Researcher: The target is a STAS domain-containing protein from Streptomyces: MPDPAPAPVTLDRPDPPGGIAVCRLTGEIDLDDHRAVAEAFARATALATTAVVVDCEGLAFCDSTLLNALLGLRREAAASGLRLVLAAPTGQLLRLLEISGVAGLLPAHPTLGRALESLRDGGPA

The starting binder is a nanobody: QVQLVETGGGLVQPGGSLRLSCTASGFPSDDLLFTWYRQAPGKQRELVAVILVTGDQRNYTDSVRGRFTISRDNTKNMVYLQMNSLKPEDTAVYYCNVNGQYSWGQGTQVTVSS

Computed backbone of the complex, before any changes:
Amino acid sequence: MPDPAPAPVTLDRPDPPGGIAVCRLTGEIDLDDHRAVAEAFARATALATTAVVVDCEGLAFCDSTLLNALLGLRREAAASGLRLVLAAPTGQLLRLLEISGVAGLLPAHPTLGRALESLRDGGPA
Amino acid sequence: QVQLVETGGGLVQPGGSLRLSCTASGFPSDDLLFTWYRQAPGKQRELVAVILVTGDQRNYTDSVRGRFTISRDNTKNMVYLQMNSLKPEDTAVYYCNVNGQYSWGQGTQVTVSS
Repeated sequence: MPDPAPAPVTLDRPDPPGGIAVCRLTGEIDLDDHRAVAEAFARATALATTAVVVDCEGLAFCDSTLLNALLGLRREAAASGLRLVLAAPTGQLLRLLEISGVAGLLPAHPTLGRALESLRDGGPA
Repeated sequence: QVQLVETGGGLVQPGGSLRLSCTASGFPSDDLLFTWYRQAPGKQRELVAVILVTGDQRNYTDSVRGRFTISRDNTKNMVYLQMNSLKPEDTAVYYCNVNGQYSWGQGTQVTVSS
């Protein structure tokens, strides 16, 4: 039951251009944060019309709680017809994706800019 | 509502074996991804094993590779974790999950001690 400073999870823009919602992760994410992460991911899928991007650049620490939440986001995004990509995953998160064998289910890009570029051909009217 | 029930834990001596079971109810059985996690007191919840829908891709964290085997029975919505050559560091509460469900089961305690 660790007590680190909780990572803020923020939705970057409430009316995302091109229908792409960006969730920013910062700080440390563990089991104590799973409700805040789930709420932010739910808002992102509700606002997006094209895709959700999870921007991990500010993430300092994560455990398998974040992996589980990302798998849940993938399920919800697929049910809503949304694409899901990760931007700037940390080495710790990349190792979790490799160990779990699910990296192909959670496409990742080295920067937010690259992630957004990967999505531009799917923009809605 | 999705429910996850873990069973099969217990007390075993080092070198022993246990088989954990996970029953998942309340969701469709196709396109399922099952995960096993474990958490020792005061530790973070860590990934143990993953099995994809078809059962043809299985992955393990390094500390259990070669000793643990994840498998599933698609006809019964059941997932198993066969744990062989158990060590004291495997002592933890084990949890399963499916497709990243927000809700968790109660877990099942595995204790490896002489």

Where do they meet?

Modeller: On a mostly helical face of the target. The nanobody's CDR1 meets target Leu71, CDR2 lies against Ser100 and Gly101, and CDR3 reaches His34, Arg35, Ala38, Asn68 and Arg75. Its framework also covers part of the site. Numbering runs sequentially along each chain, without an antibody scheme. Every structure and outcome here is computed, and none is measured.

Researcher: Binder Tyr102, in CDR3, rests against target His34, Arg35 and Ala38. What does Y102R do?

Modeller: It is expected to reduce affinity sharply, and no reliable binding pose emerges. Placing a positive charge beside the target's Arg35 probably causes repulsion.

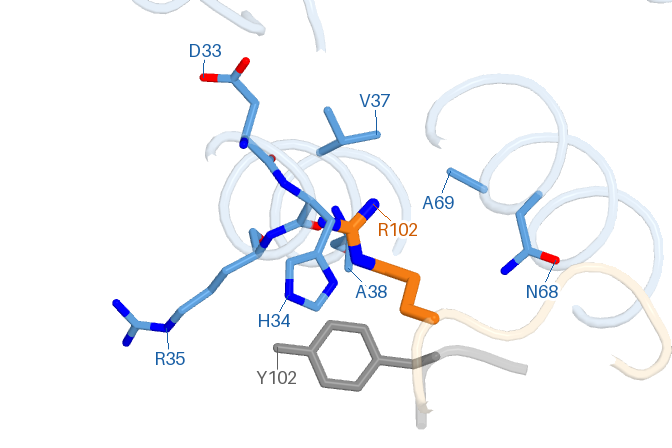
Y102R is overlaid on the earlier pose, with the old side chain gray, the new one orange, and target residues including His34, Arg35 and Ala38 blue. Dashes in these pictures mark polar contacts in a single prediction; only those that persist from model to model count as bonds in the text.

Researcher: And V50H, in CDR2, where the valine touches target Ser100?

Modeller: Predicted affinity falls a long way, with no dependable complex. Histidine may be too large or polar for the space that valine fills.

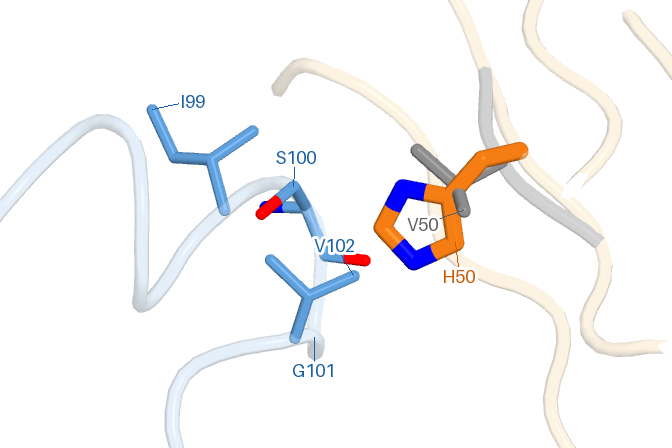
V50H is overlaid on the earlier pose near target Ile99 and Ser100.

Researcher: Binder Leu33, in CDR1, sits against target Leu71. How does L33N fare?

Modeller: A large loss of affinity is expected, and the binder's placement becomes uncertain. A short polar amide is probably a poor partner for the target's leucine.

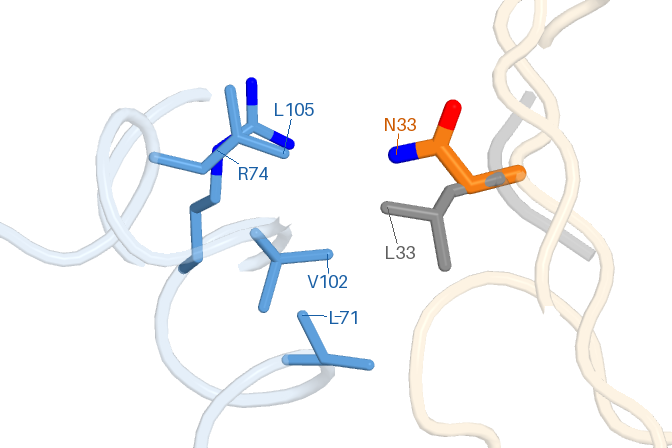
L33N is overlaid on the earlier pose near target Leu71 and Val102.

Researcher: Binder Gly100, in CDR3, only grazes target Asn68, Leu71, Gly72 and Arg75. What about G100A?

Modeller: That single methyl group is expected to reduce affinity greatly, leaving no convincing pose. Light contact need not mean spare room: the loop may pass too close to the helix, or need backbone angles that favor glycine.

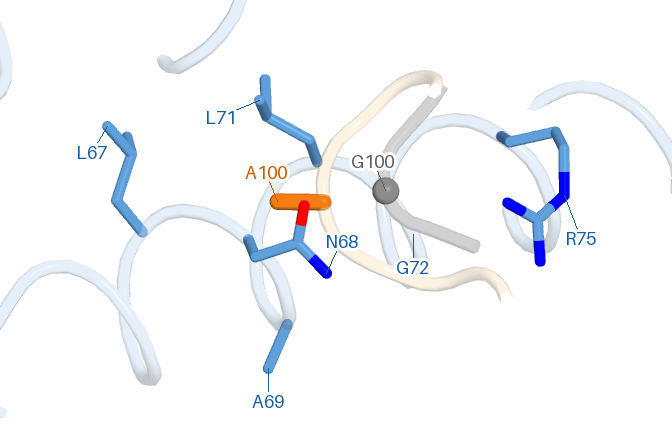
G100A is overlaid on the earlier pose near target Asn68 and Gly72.

Researcher: What if that glycine becomes leucine, G100L?

Modeller: Modelled affinity drops steeply, and no trustworthy complex forms. Leucine could in principle pair with target Leu71, but the loop apparently cannot accommodate it.

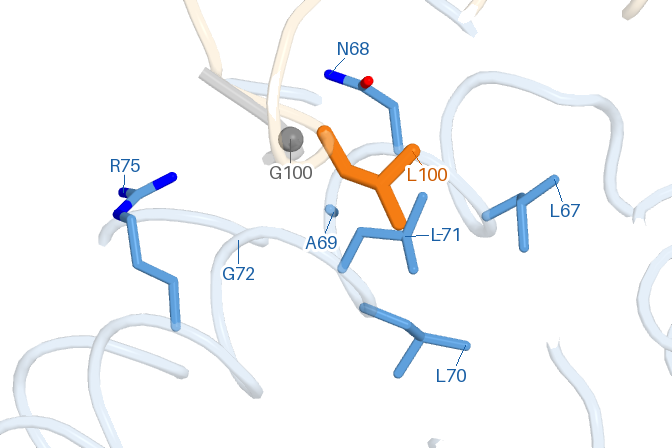
G100L is overlaid on the earlier pose near target Asn68 and Leu71.

Researcher: Next door, binder Asn99 leans on target Arg75 and makes a backbone hydrogen bond to it. What follows from N99S?

Modeller: Much weaker predicted binding, with the pose unresolved. Serine could still offer the backbone bond, which suggests that the side chain matters too, for contact or for loop shape.

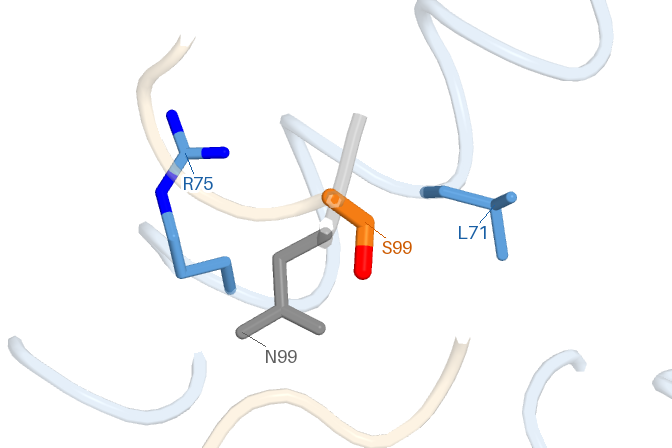
N99S is overlaid on the earlier pose near target Leu71 and Arg75.

Researcher: Binder Asn59, in CDR2, touches target Ser100 and Gly101. How does N59H compare?

Modeller: This variant is expected to reduce affinity substantially and cannot be placed reliably. The ring may be too bulky where that target helix ends.

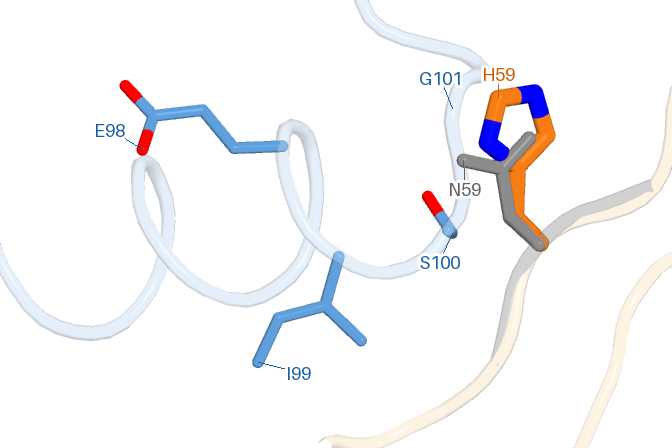
N59H is overlaid on the earlier pose near target Ser100 and Gly101.

Researcher: And G100H, at the binder glycine skimming the helix around target Gly72?

Modeller: Computed affinity is far lower, with no clear pose. A polar ring fares like the aliphatic groups, pointing to space or backbone shape as the constraint.

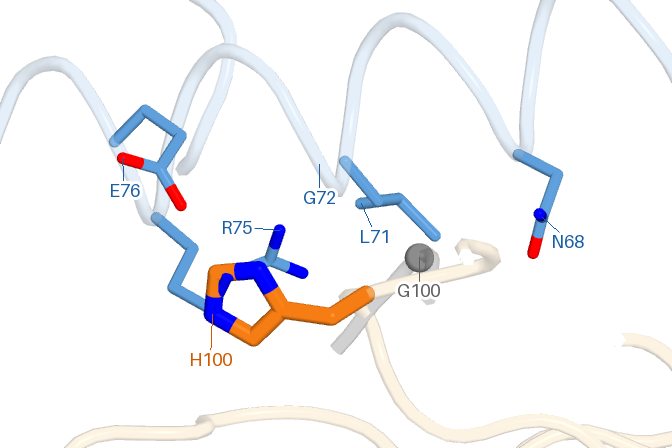
G100H is overlaid on the earlier pose near target Gly72 and Arg75.

Researcher: What does L33P do to the binder's contact with target Leu71?

Modeller: It is expected to reduce affinity severely, and no credible interface remains to inspect. Proline has less reach than leucine and may also distort CDR1.

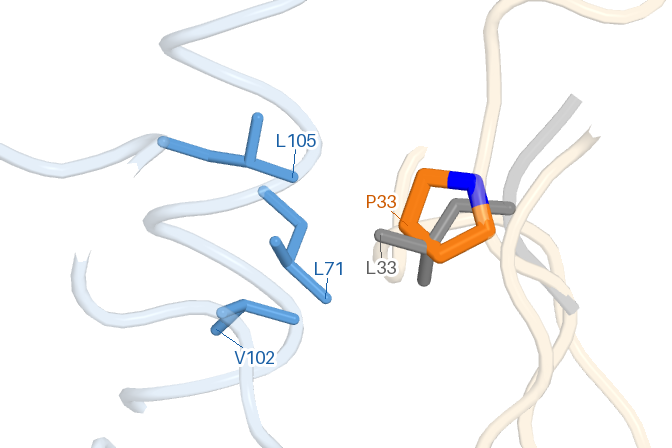
L33P is overlaid on the earlier pose near target Leu71 and Leu105.

Researcher: How about N99D, at the binder asparagine lying against target Arg75?

Modeller: This change is expected to enhance affinity, and the variant becomes the incumbent, the design to beat. Aspartate keeps both the packing and the backbone hydrogen bond. It has nearly asparagine's shape, so the likely gain is its negative charge beside the arginine.

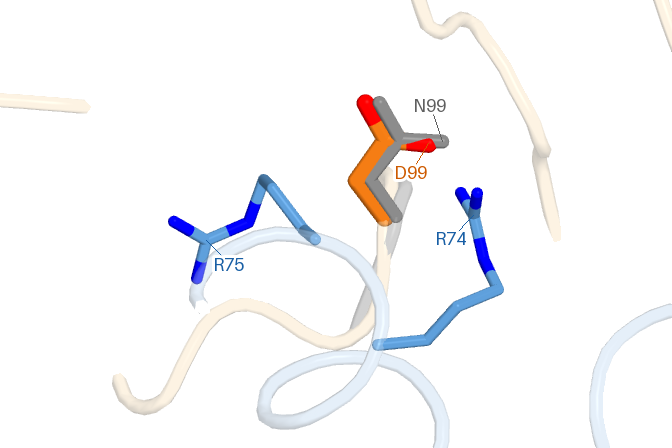
N99D is shown with target Arg74 and Arg75.

Researcher: With that aspartate now against target Arg75, what does D99A do?

Modeller: Predicted affinity falls far below the incumbent's. Alanine touches target Leu71 instead of Arg75, and the pose shifts. Binder Gly100 gains a backbone-to-backbone hydrogen bond with target Asn68, and binder Tyr102 meets target Ala69. However, binder Tyr37 loses its packing against target Asn68, and binder Gln44 leaves target Phe61 and Asp63. The aspartate seems to anchor the wider arrangement, and it stays.

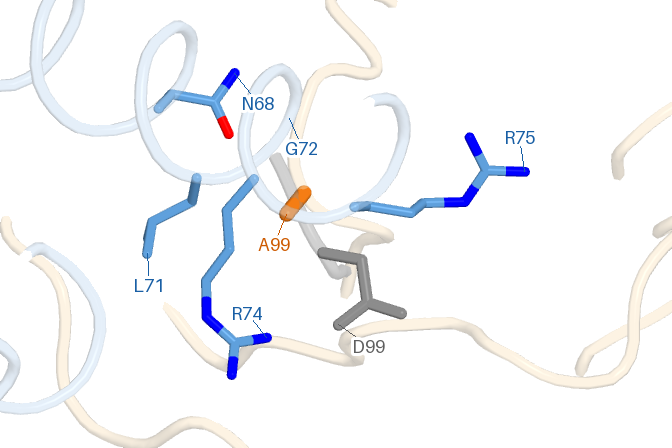
D99A is shown with target Leu71 and Arg75.

Researcher: Binder Gln101, in CDR3, hydrogen-bonds through its backbone to target Asn68. And Q101G?

Modeller: It is expected to reduce affinity. The bond survives, but binder Tyr102 no longer rests on target His34. A second consecutive glycine may loosen the loop.

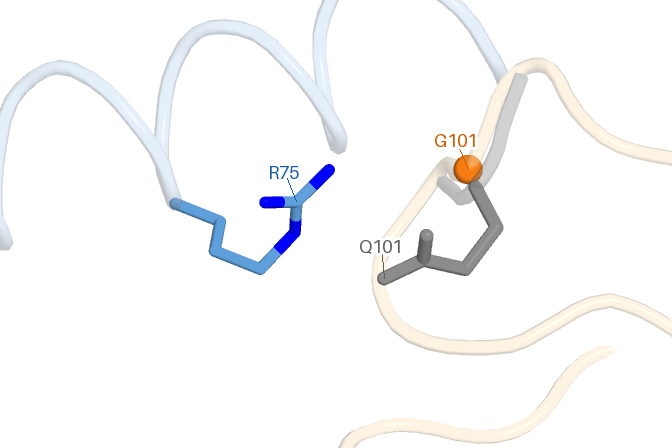
Q101G is shown with target Arg75.

Researcher: What about G100T, where the binder's glycine brushes target Asn68 and Gly72?

Modeller: The prediction is a heavy loss of affinity, without a settled pose. Threonine branches close to the backbone, which probably crowds or strains the loop.

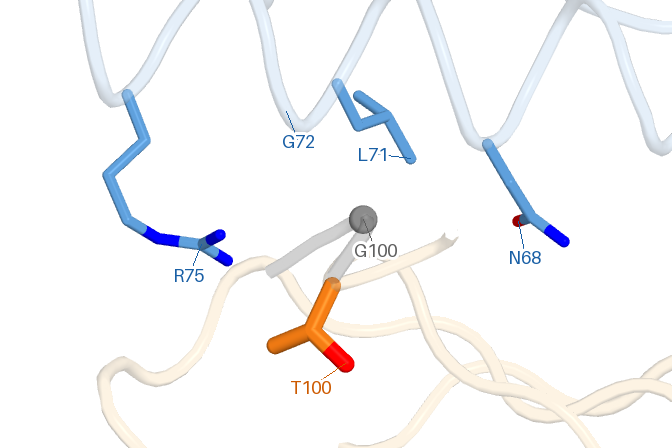
G100T is shown with target Asn68, Leu71, Gly72 and Arg75.

Researcher: In the incumbent, binder Asn59 touches just target Ser100. How does N59K fare?

Modeller: Binding is predicted to be far weaker, and the pose is uncertain. Lysine, like histidine, is larger than asparagine, so size may explain both results, though charge could contribute.

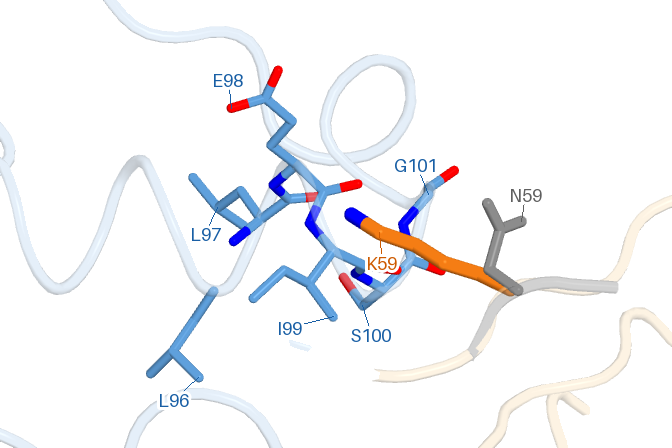
N59K is overlaid on the earlier pose near target Glu98 and Ser100.

Researcher: And L33Q, replacing the binder leucine that meets target Leu71?

Modeller: It is expected to reduce affinity greatly. Glutamine still touches Leu71, so the contacts alone do not explain the loss. Its polar end may be costly to bury on a hydrophobic patch.

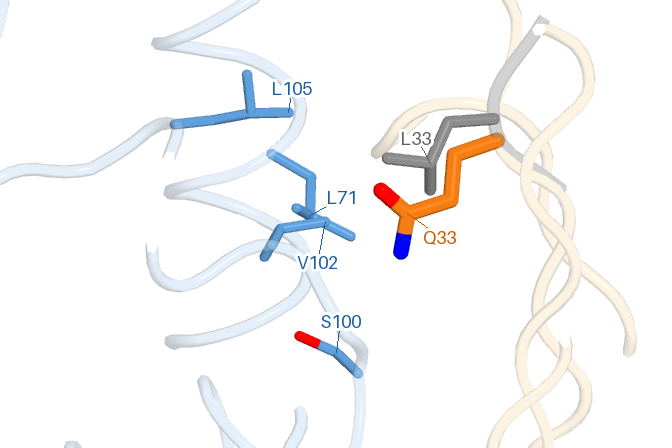
L33Q is shown with target Leu71, Val102 and Leu105.

Researcher: What does G100L do now that the lightly contacting glycine has binder Asp99 beside it?

Modeller: Modelled affinity again plunges, with no reliable complex. The neighboring charge apparently does nothing to make leucine fit.

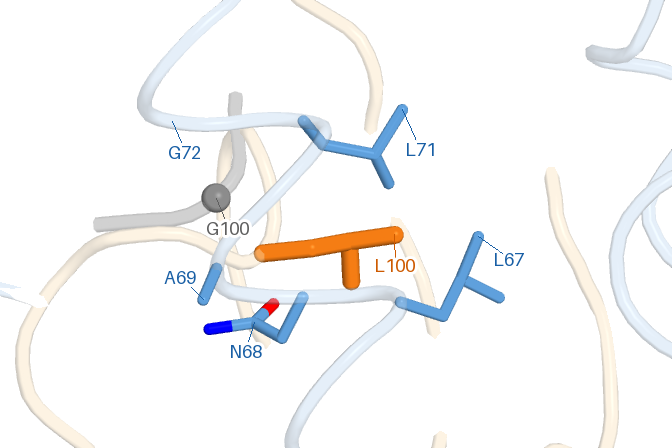
G100L is overlaid on the earlier pose near target Asn68 and Gly72.

Researcher: How about L33I, at that same binder leucine against target Leu71?

Modeller: Isoleucine is expected to enhance affinity, and the change joins N99D in the incumbent. It keeps the contact with target Leu71 and adds Val102. Its different branching probably fits the patch better while staying hydrophobic.

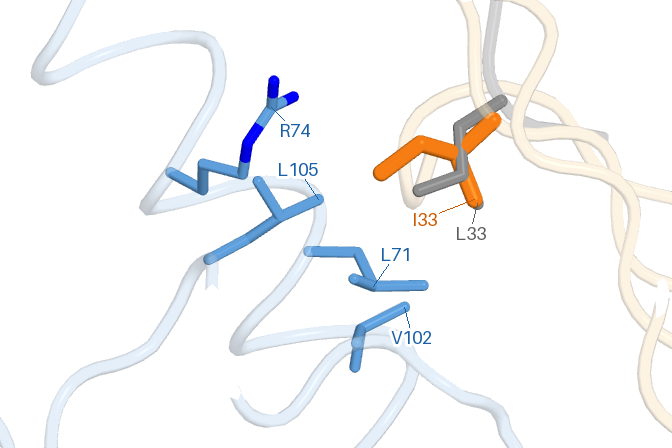
L33I is shown with target Leu71, Val102 and Leu105.

Researcher: Binder Tyr102 now has a backbone hydrogen bond to target His34, besides touching His34, Arg35 and Ala38. What does Y102F do?

Modeller: Expected affinity is essentially unchanged, so the incumbent stays. Phenylalanine touches the same residues without the backbone bond, suggesting that neither that bond nor the hydroxyl is critical.

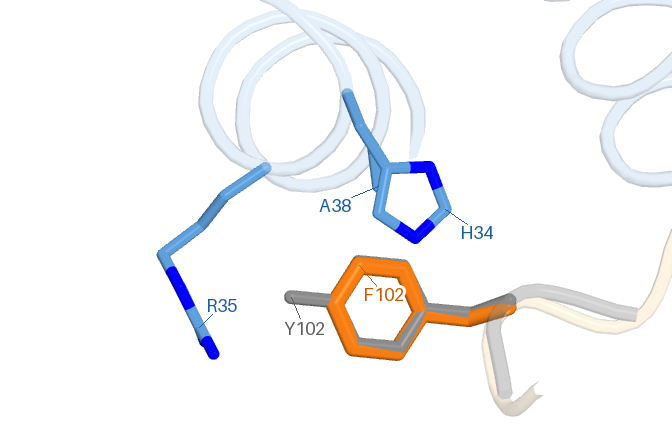
Y102F is shown with target His34, Arg35 and Ala38.

Researcher: And Y102D, starting from the same tyrosine contacts?

Modeller: Predicted affinity holds about level, and tyrosine is kept. Aspartate hydrogen-bonds to target His34 and touches it and Ala38, but not Arg35. Elsewhere, binder Asn59 regains target Gly101. The ring appears dispensable, which supports charge as the trouble with arginine here.

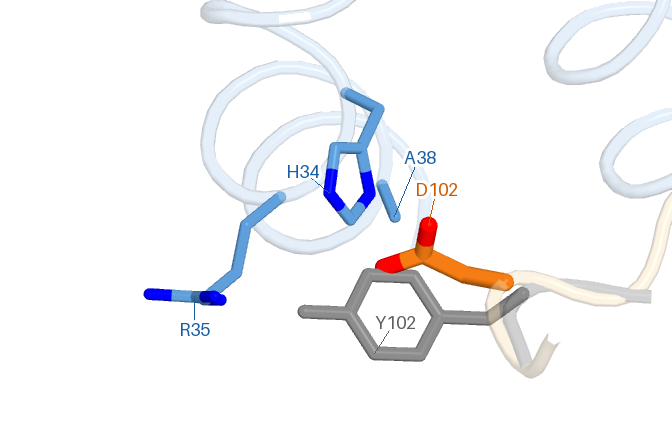
Y102D is shown with target His34, Arg35 and Ala38.

Researcher: Which design comes out best overall?

Modeller: L33I+N99D, which has a confidently modelled interface and is expected to enhance affinity greatly over the start: QVQLVETGGGLVQPGGSLRLSCTASGFPSDDLIFTWYRQAPGKQRELVAVILVTGDQRNYTDSVRGRFTISRDNTKNMVYLQMNSLKPEDTAVYYCNVDGQYSWGQGTQVTVSS

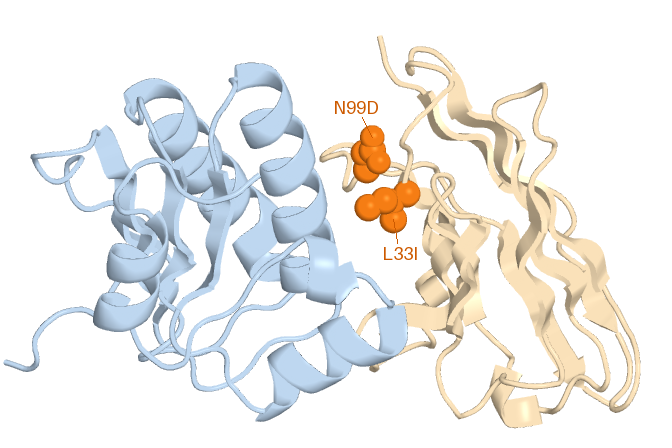
The whole final complex shows the target in pale blue and the binder in pale orange, with side chains that differ from the start as orange spheres.

Researcher: What does this target want from a binder?

Modeller: The predictions favor a branched hydrophobic residue at binder position 33, with isoleucine against target Leu71 and Val102, and aspartate at 99, which forms a salt bridge with target Arg75 in the final complex. They favor keeping binder Gly100, Gln101 and the compact Val50 and Asn59. Position 102 accepts tyrosine, phenylalanine or aspartate.

The framework also carries the interface, though no variant tests it. Binder Tyr37 and Trp104 meet target Asn68, binder Leu47 covers target Leu67 and Ile99, and binder Asp62 pairs with target Arg95. Also untested are the loop contacts from binder Asp31 to target Arg74, a salt bridge, and from binder Asn97 to target Asn68, a hydrogen bond.

On the binder, the predictions argue against polar amides or proline at 33, bulkier polar residues at 50 and 59, serine or alanine at 99, added side chains at 100, glycine at 101 and arginine at 102.